# Mutating an antibody Fv against a bacterial carboxypeptidase regulatory-like domain-containing protein

Our target was a bacterial carboxypeptidase regulatory-like domain-containing protein: MSTLLQQAPFFLLLLLFWQSPALGLTLSGVVIDDEETVAGVEIMLTDASNNVVLDSLYTNRKGAFRFSVKPGIFNIGAFKDEYAVNWSRGVAVKDTDISIRIEFTPKAFAEDPLSVSDDCE

We began with this Fv, its heavy chain (HC) and light chain (LC) each numbered sequentially: VH: QVQLQQSGPRLVRPSQTLSLTCAISGDSITSDGYSWNWIRQSPSRGLEWLGYTLYVDEWNNDYAVSVKSRITVNPDTSRNQFTLQLNSVTPEDTALYYCARRRAALGFAYWGQGTLVTVSS VL: QSALTQPASVSGSPGQSITISCTGTSSNIGRYNFVSWYQQHPDKAPKVLLYYVNQRASGVSSRFSGSKSGNTASLTISGLQAEDQADYHCSSRSDSTPVVFGGGTKLTVL

Every structure and every effect on binding here came from computational prediction, and none was measured.

## HC R103K

Between the starting design, our first parent, and HC R103K, neither was predicted to be the better binder. In CDR-H3, arginine formed a salt bridge with target D55 and a hydrogen bond to the backbone of target S56. Lysine made both, so either positive side chain apparently served. We kept the parent.

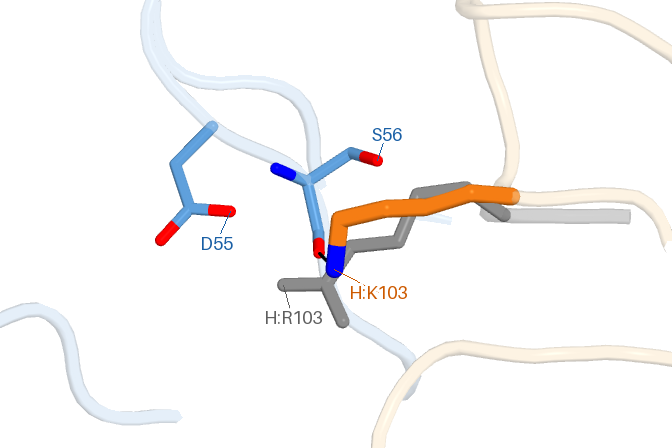
HC R103K beside target D55 and S56, with the old side chain gray, the new one orange and target residues blue. The close-ups each come from a single predicted structure, whose polar contacts are dashed; only those that persist from model to model count as bonds in the text.

## HC G33L/A105E

Introducing HC G33L/A105E sharply lowered predicted affinity. In the parent, HC G33 in CDR-H1 grazed target L57 and Y58, while HC A105 in CDR-H3 rested against target M44 and hydrogen-bonded through its backbone to target E42. The mutant could not be placed reliably. Glutamate may have repelled target E42, or leucine may have been too bulky. Neither mutation stayed.

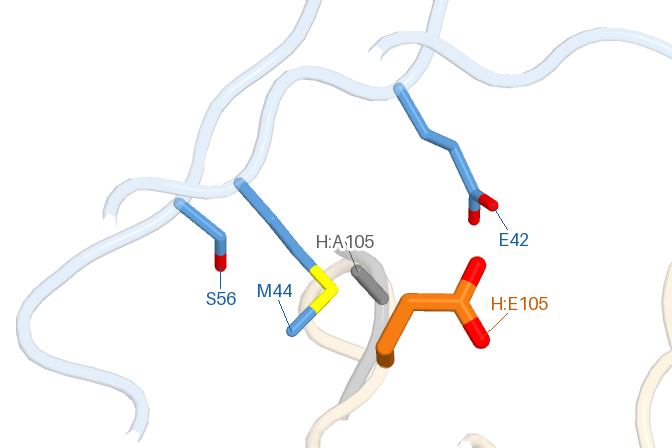
HC A105E with target E42, M44 and S56.

## HC A104G

Compared with the parent, HC A104G produced tighter predicted binding. This CDR-H3 alanine had lain along target S56, L57 and Y58, with a backbone hydrogen bond to S56. Glycine only brushed target E42 and S56, and HC A105 lost its bond to target E42.

So why would less contact help? Elsewhere, HC R102 gained a hydrogen bond to target Y58, HC L106 met target D55, and HC D57 met target N60. Perhaps a smaller, more flexible residue let its neighbors settle against the target's strand. This mutant became the parent.

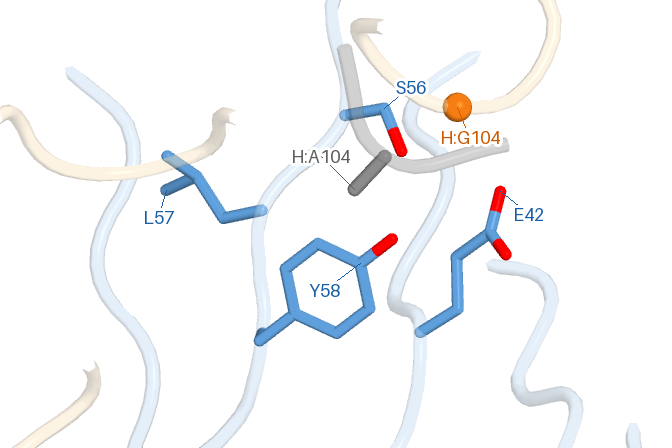
HC A104G with target E42, S56, L57 and Y58.

## LC R31Y

Judged against the new parent, LC R31Y conferred diminished binding in the prediction. The CDR-L1 arginine had no persistent partner, whereas tyrosine reached target V85. Polar contacts appeared elsewhere too, but LC Y51 and Y52 lost their packing against target V53 and V52, respectively. That mixed trade did not clearly explain the result. Arginine stayed.

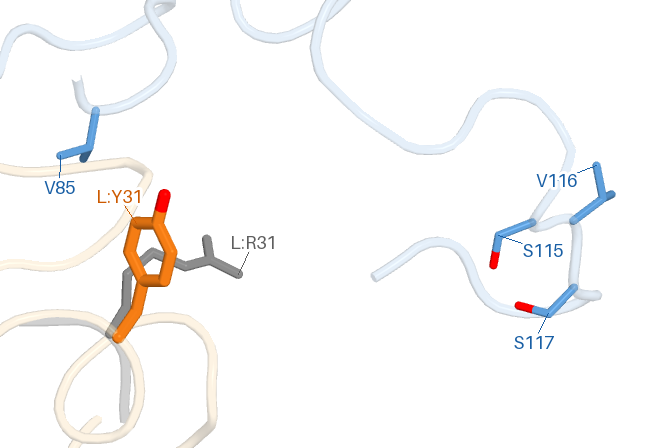
LC R31Y with target V85, S115, V116 and S117.

## HC L54W

HC L54W was predicted to be detrimental to binding relative to the parent. Both side chains, in CDR-H2, leaned on target Y58, but with tryptophan the hydrogen bond from HC R102 to that tyrosine disappeared. The larger ring may have disturbed a partner that the two loops shared. We retained leucine.

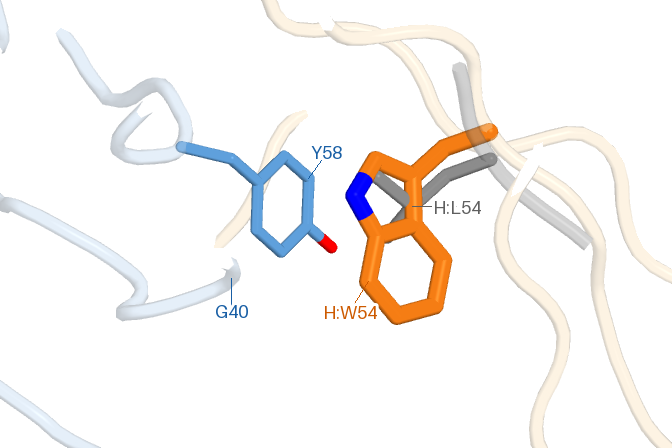
HC L54W with target G40 and Y58.

## HC D57Q

Of the parent and the HC D57Q mutant, the better predicted binder was the parent, by far. The CDR-H2 aspartate touched target N60 and R61 and hydrogen-bonded to the R61 backbone. Glutamine held only N60, and despite gains elsewhere, packing against target Y58 and V52 was also lost. A short, negative side chain probably suited this spot beside an arginine, and aspartate remained.

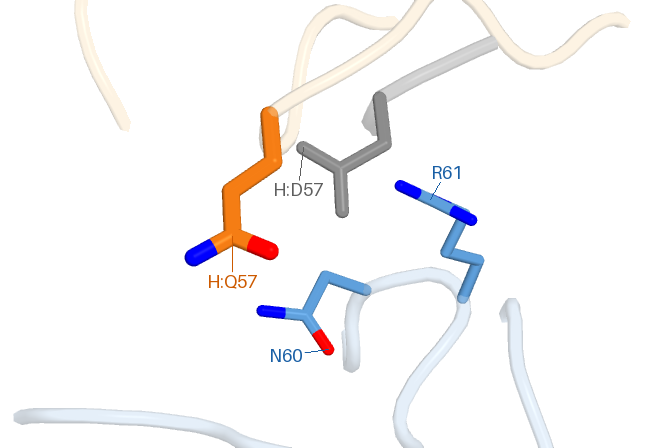
HC D57Q with target N60 and R61.

## HC R103I/A105L

Putting HC R103I/A105L into the parent greatly reduced its computed affinity, and no trustworthy complex emerged. Isoleucine could not replace the salt bridge to target D55. Leucine, meanwhile, may have crowded the space where alanine skimmed target E42, M44, V53 and S56. We could not divide the blame, and both were dropped.

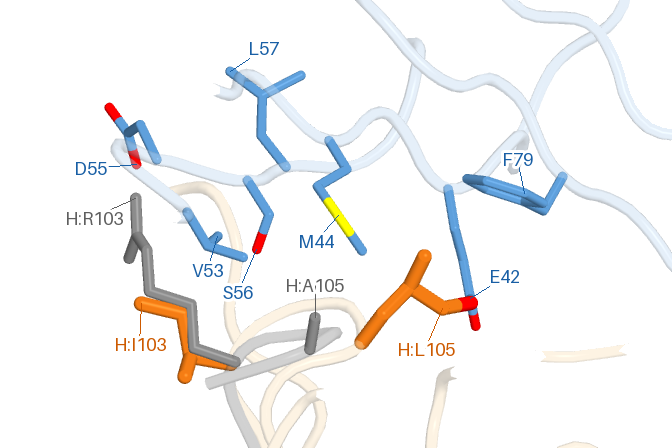
HC R103I/A105L with target E42, M44, V53, D55, S56, L57 and F79.

## LC F34W/R93Y

Set beside the parent, LC F34W/R93Y gave much looser predicted binding. LC F34 in CDR-L1 had nestled against target M44 and F79. LC R93 in CDR-L3 had also touched F79, while forming salt bridges with target E42 and D81. The mutant's placement was uncertain, so crowding by tryptophan and the loss of charge were only plausible explanations. The parent stood.

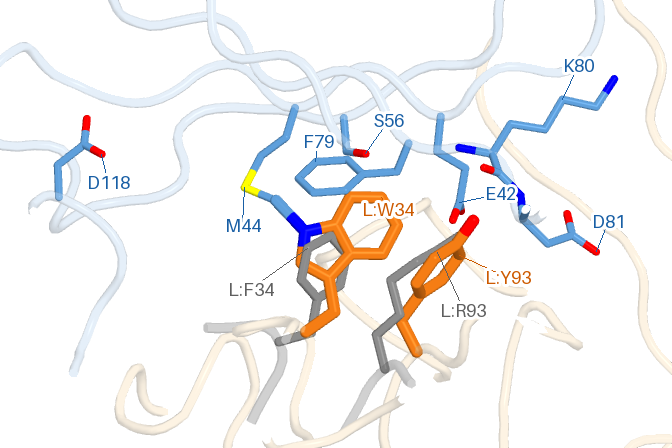
LC F34W/R93Y with target E42, M44, S56, F79, K80, D81 and D118.

## LC R93V

Judged against the parent, LC R93V conferred greatly diminished binding in the model, again without a dependable arrangement. Here the arginine changed alone, so losing it for valine was enough to do the damage. Short and uncharged, valine could not pair with target E42 and D81, which suggested that this acidic patch needed a positive partner. We kept arginine.

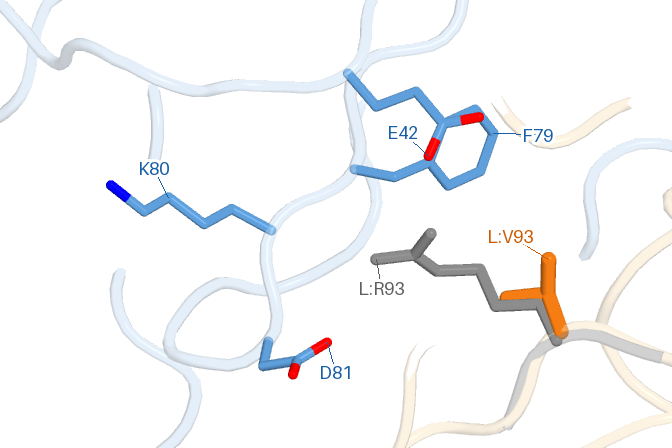
LC R93V laid onto the parent's pose, with target E42, F79, K80 and D81.

## HC G33S/LC Q55N

Relative to the parent, HC G33S/LC Q55N was predicted to be beneficial for binding. Where glycine had made only glancing contact, serine sat against target L57 and hydrogen-bonded to the backbone of target Y58. In CDR-L2, the shorter asparagine gave up glutamine's packing against target V52 and V53, kept its hydrogen bond to the V53 backbone, and added one to the backbone of target N51.

Farther away, LC Y52 exchanged some packing for a hydrogen bond to target D118, LC D95 paired with target K107, and HC A105 regained its bond to target E42. Small polar side chains seemed to suit the exposed target backbone, although neither mutation could take sole credit. Both joined HC A104G in the new parent.

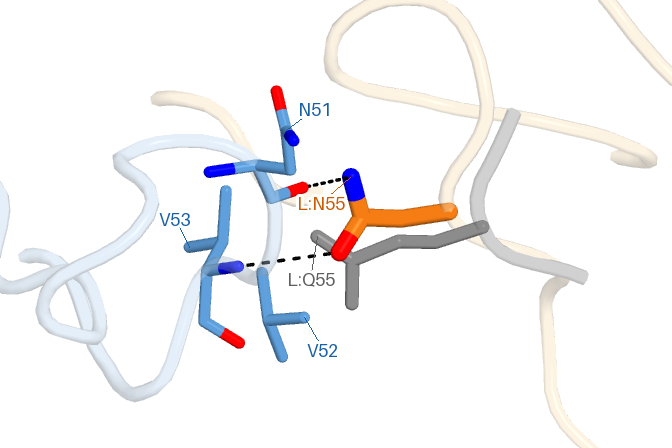
LC Q55N with target N51, V52 and V53.

## HC A105H/LC F34T

Between this parent and HC A105H/LC F34T, the parent was expected to bind better. Histidine kept alanine's contacts, added a backbone hydrogen bond to target S56, and pressed against target E42 and F79. Threonine, however, surrendered phenylalanine's hold on target E42, M44 and F79 and scarcely reached target D118. Histidine may have been a poor substitute for the phenyl ring on that largely hydrophobic patch. Neither mutation went forward.

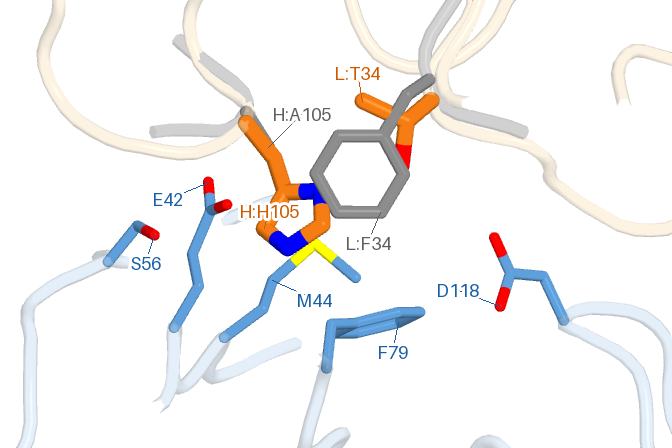
HC A105H/LC F34T with target E42, M44, S56, F79 and D118.

## LC R31K

Introducing LC R31K left predicted affinity about level with the parent's. Lysine lost arginine's contact with target L114 and lay near the like charge of target K107. It did preserve the backbone-to-backbone hydrogen bond with target D118, which may have mattered more than either difference. The parent stayed unchanged.

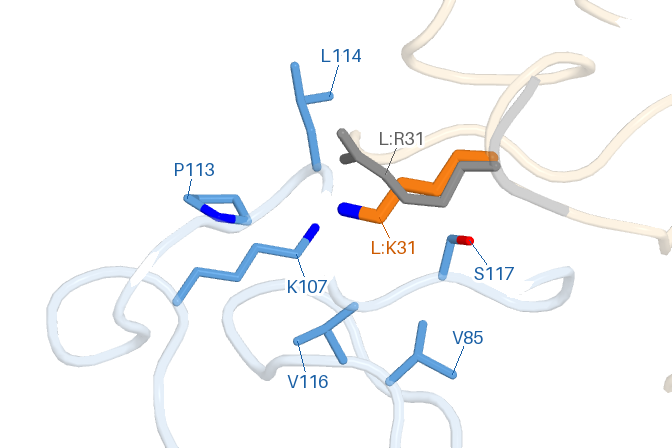
LC R31K with target V85, K107, P113, L114, V116 and S117.

## LC N55D

LC N55D, compared with the parent, produced far looser binding in the prediction. Aspartate kept the hydrogen bond to the backbone of target V53 but lost the one to target N51. LC Y51 also let go of target V53, and LC Y52 lost its bond to target D118.

Why might such similar shapes behave so differently? Asparagine can donate a hydrogen bond to a backbone carbonyl, and charged aspartate cannot. Glutamine had managed without the N51 bond, so the added charge probably mattered too. We kept asparagine.

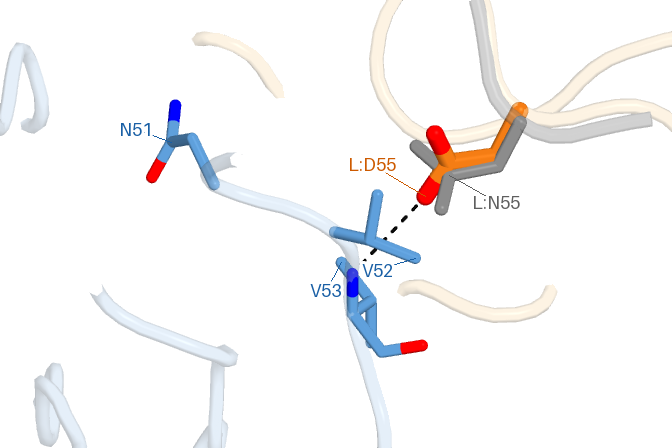
LC N55D with target N51, V52 and V53.

## HC S33G/G104A

Against the parent, HC S33G/G104A conferred weaker computed binding. These reversions restored the starting heavy chain. Glycine lost serine's hydrogen bond to target Y58 and most of its contact with target L57, while alanine pressed more closely on target E42, S56 and Y58. The result supported the parent's two residues as a pair, and both stayed.

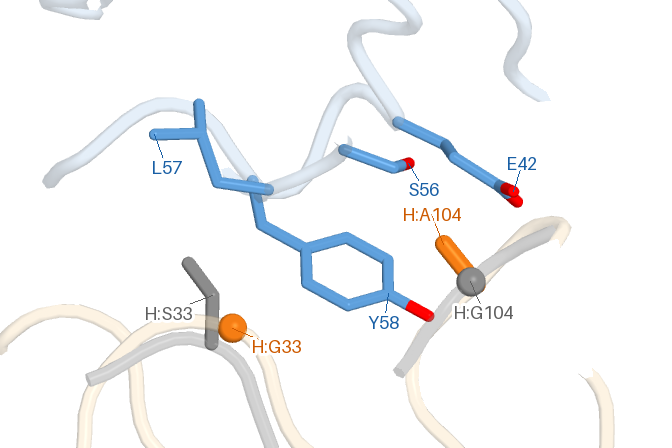
HC S33G/G104A with target E42, S56, L57 and Y58.

## HC S33M/LC N55R

HC S33M/LC N55R was predicted to be severely detrimental relative to the parent, and it yielded no convincing binding geometry. Serine had bonded to the target backbone at Y58, and asparagine at N51 and V53. Long replacements may not have fitted so near that backbone, though either could have been responsible. Both were discarded.

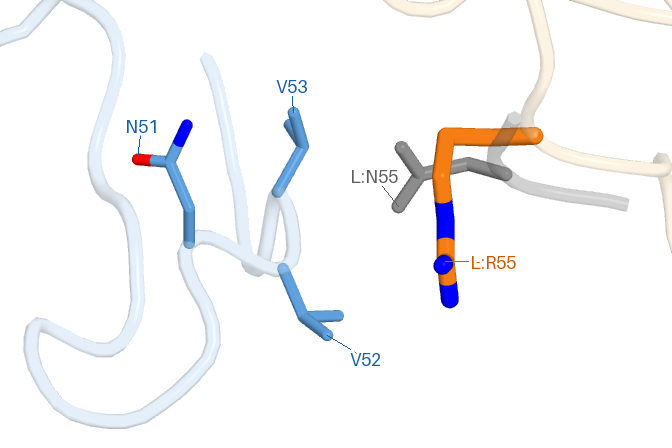
LC N55R with target N51, V52 and V53.

## HC S33G/R103E

Of the parent and HC S33G/R103E, the parent was by far the better predicted binder. The mutant's position on the target was unresolved. Glycine removed the hydroxyl that had bonded to target Y58, and glutamate put a negative charge where arginine had paired with target D55. Repulsion was a reasonable suspect, but it was not tested alone. We kept the parent.

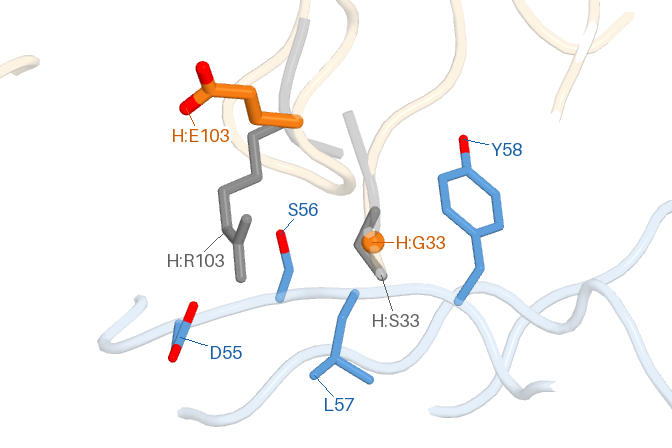
HC S33G/R103E with target D55, S56, L57 and Y58.

## HC G33S/A104G with LC Q55N

The best design overall carried HC G33S/A104G and LC Q55N. It was predicted to bind far better than the starting Fv, with moderate confidence in its modelled interface.

Here was its sequence: VH: QVQLQQSGPRLVRPSQTLSLTCAISGDSITSDSYSWNWIRQSPSRGLEWLGYTLYVDEWNNDYAVSVKSRITVNPDTSRNQFTLQLNSVTPEDTALYYCARRRGALGFAYWGQGTLVTVSS VL: QSALTQPASVSGSPGQSITISCTGTSSNIGRYNFVSWYQQHPDKAPKVLLYYVNNRASGVSSRFSGSKSGNTASLTISGLQAEDQADYHCSSRSDSTPVVFGGGTKLTVL

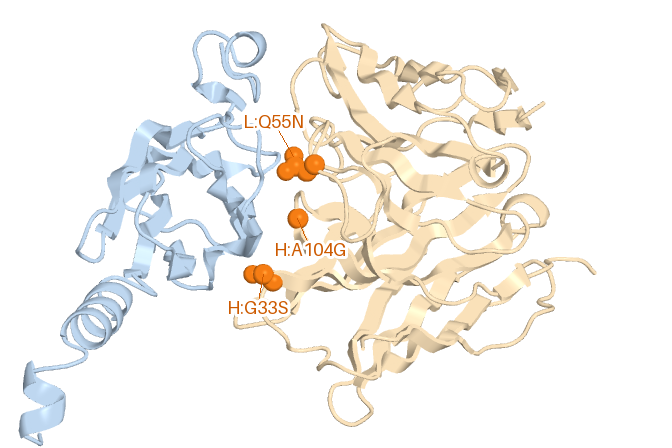
The whole final complex, with the target pale blue, the binder pale orange and the side chains that differ from the start as orange spheres.

So what did this target want from a binder? The predictions favored positive side chains opposite its acidic residues: arginine at LC 93 for target E42 and D81, and arginine or lysine at HC 103 for target D55. They favored short polar groups against its backbone, serine at HC 33 and asparagine at LC 55, along with a compact CDR-H3 bearing glycine at HC 104 and alanine at HC 105.

For hydrophobic contact, they preferred phenylalanine at LC 34 over target M44 and F79, and leucine at HC 54 against target Y58. They also preferred aspartate at HC 57 beside target N60, even though its bond to target R61 was absent from the final model.

The changes to avoid, by these predictions, were losing the charge at LC 93 or HC 57, an acid at LC 55, tryptophan at HC 54 and tyrosine at LC 31. Bulk at HC 33 or HC 105, replacement of LC F34, arginine at LC 55 and loss of the positive charge at HC 103 also looked unfavorable, although we saw those only in paired mutations.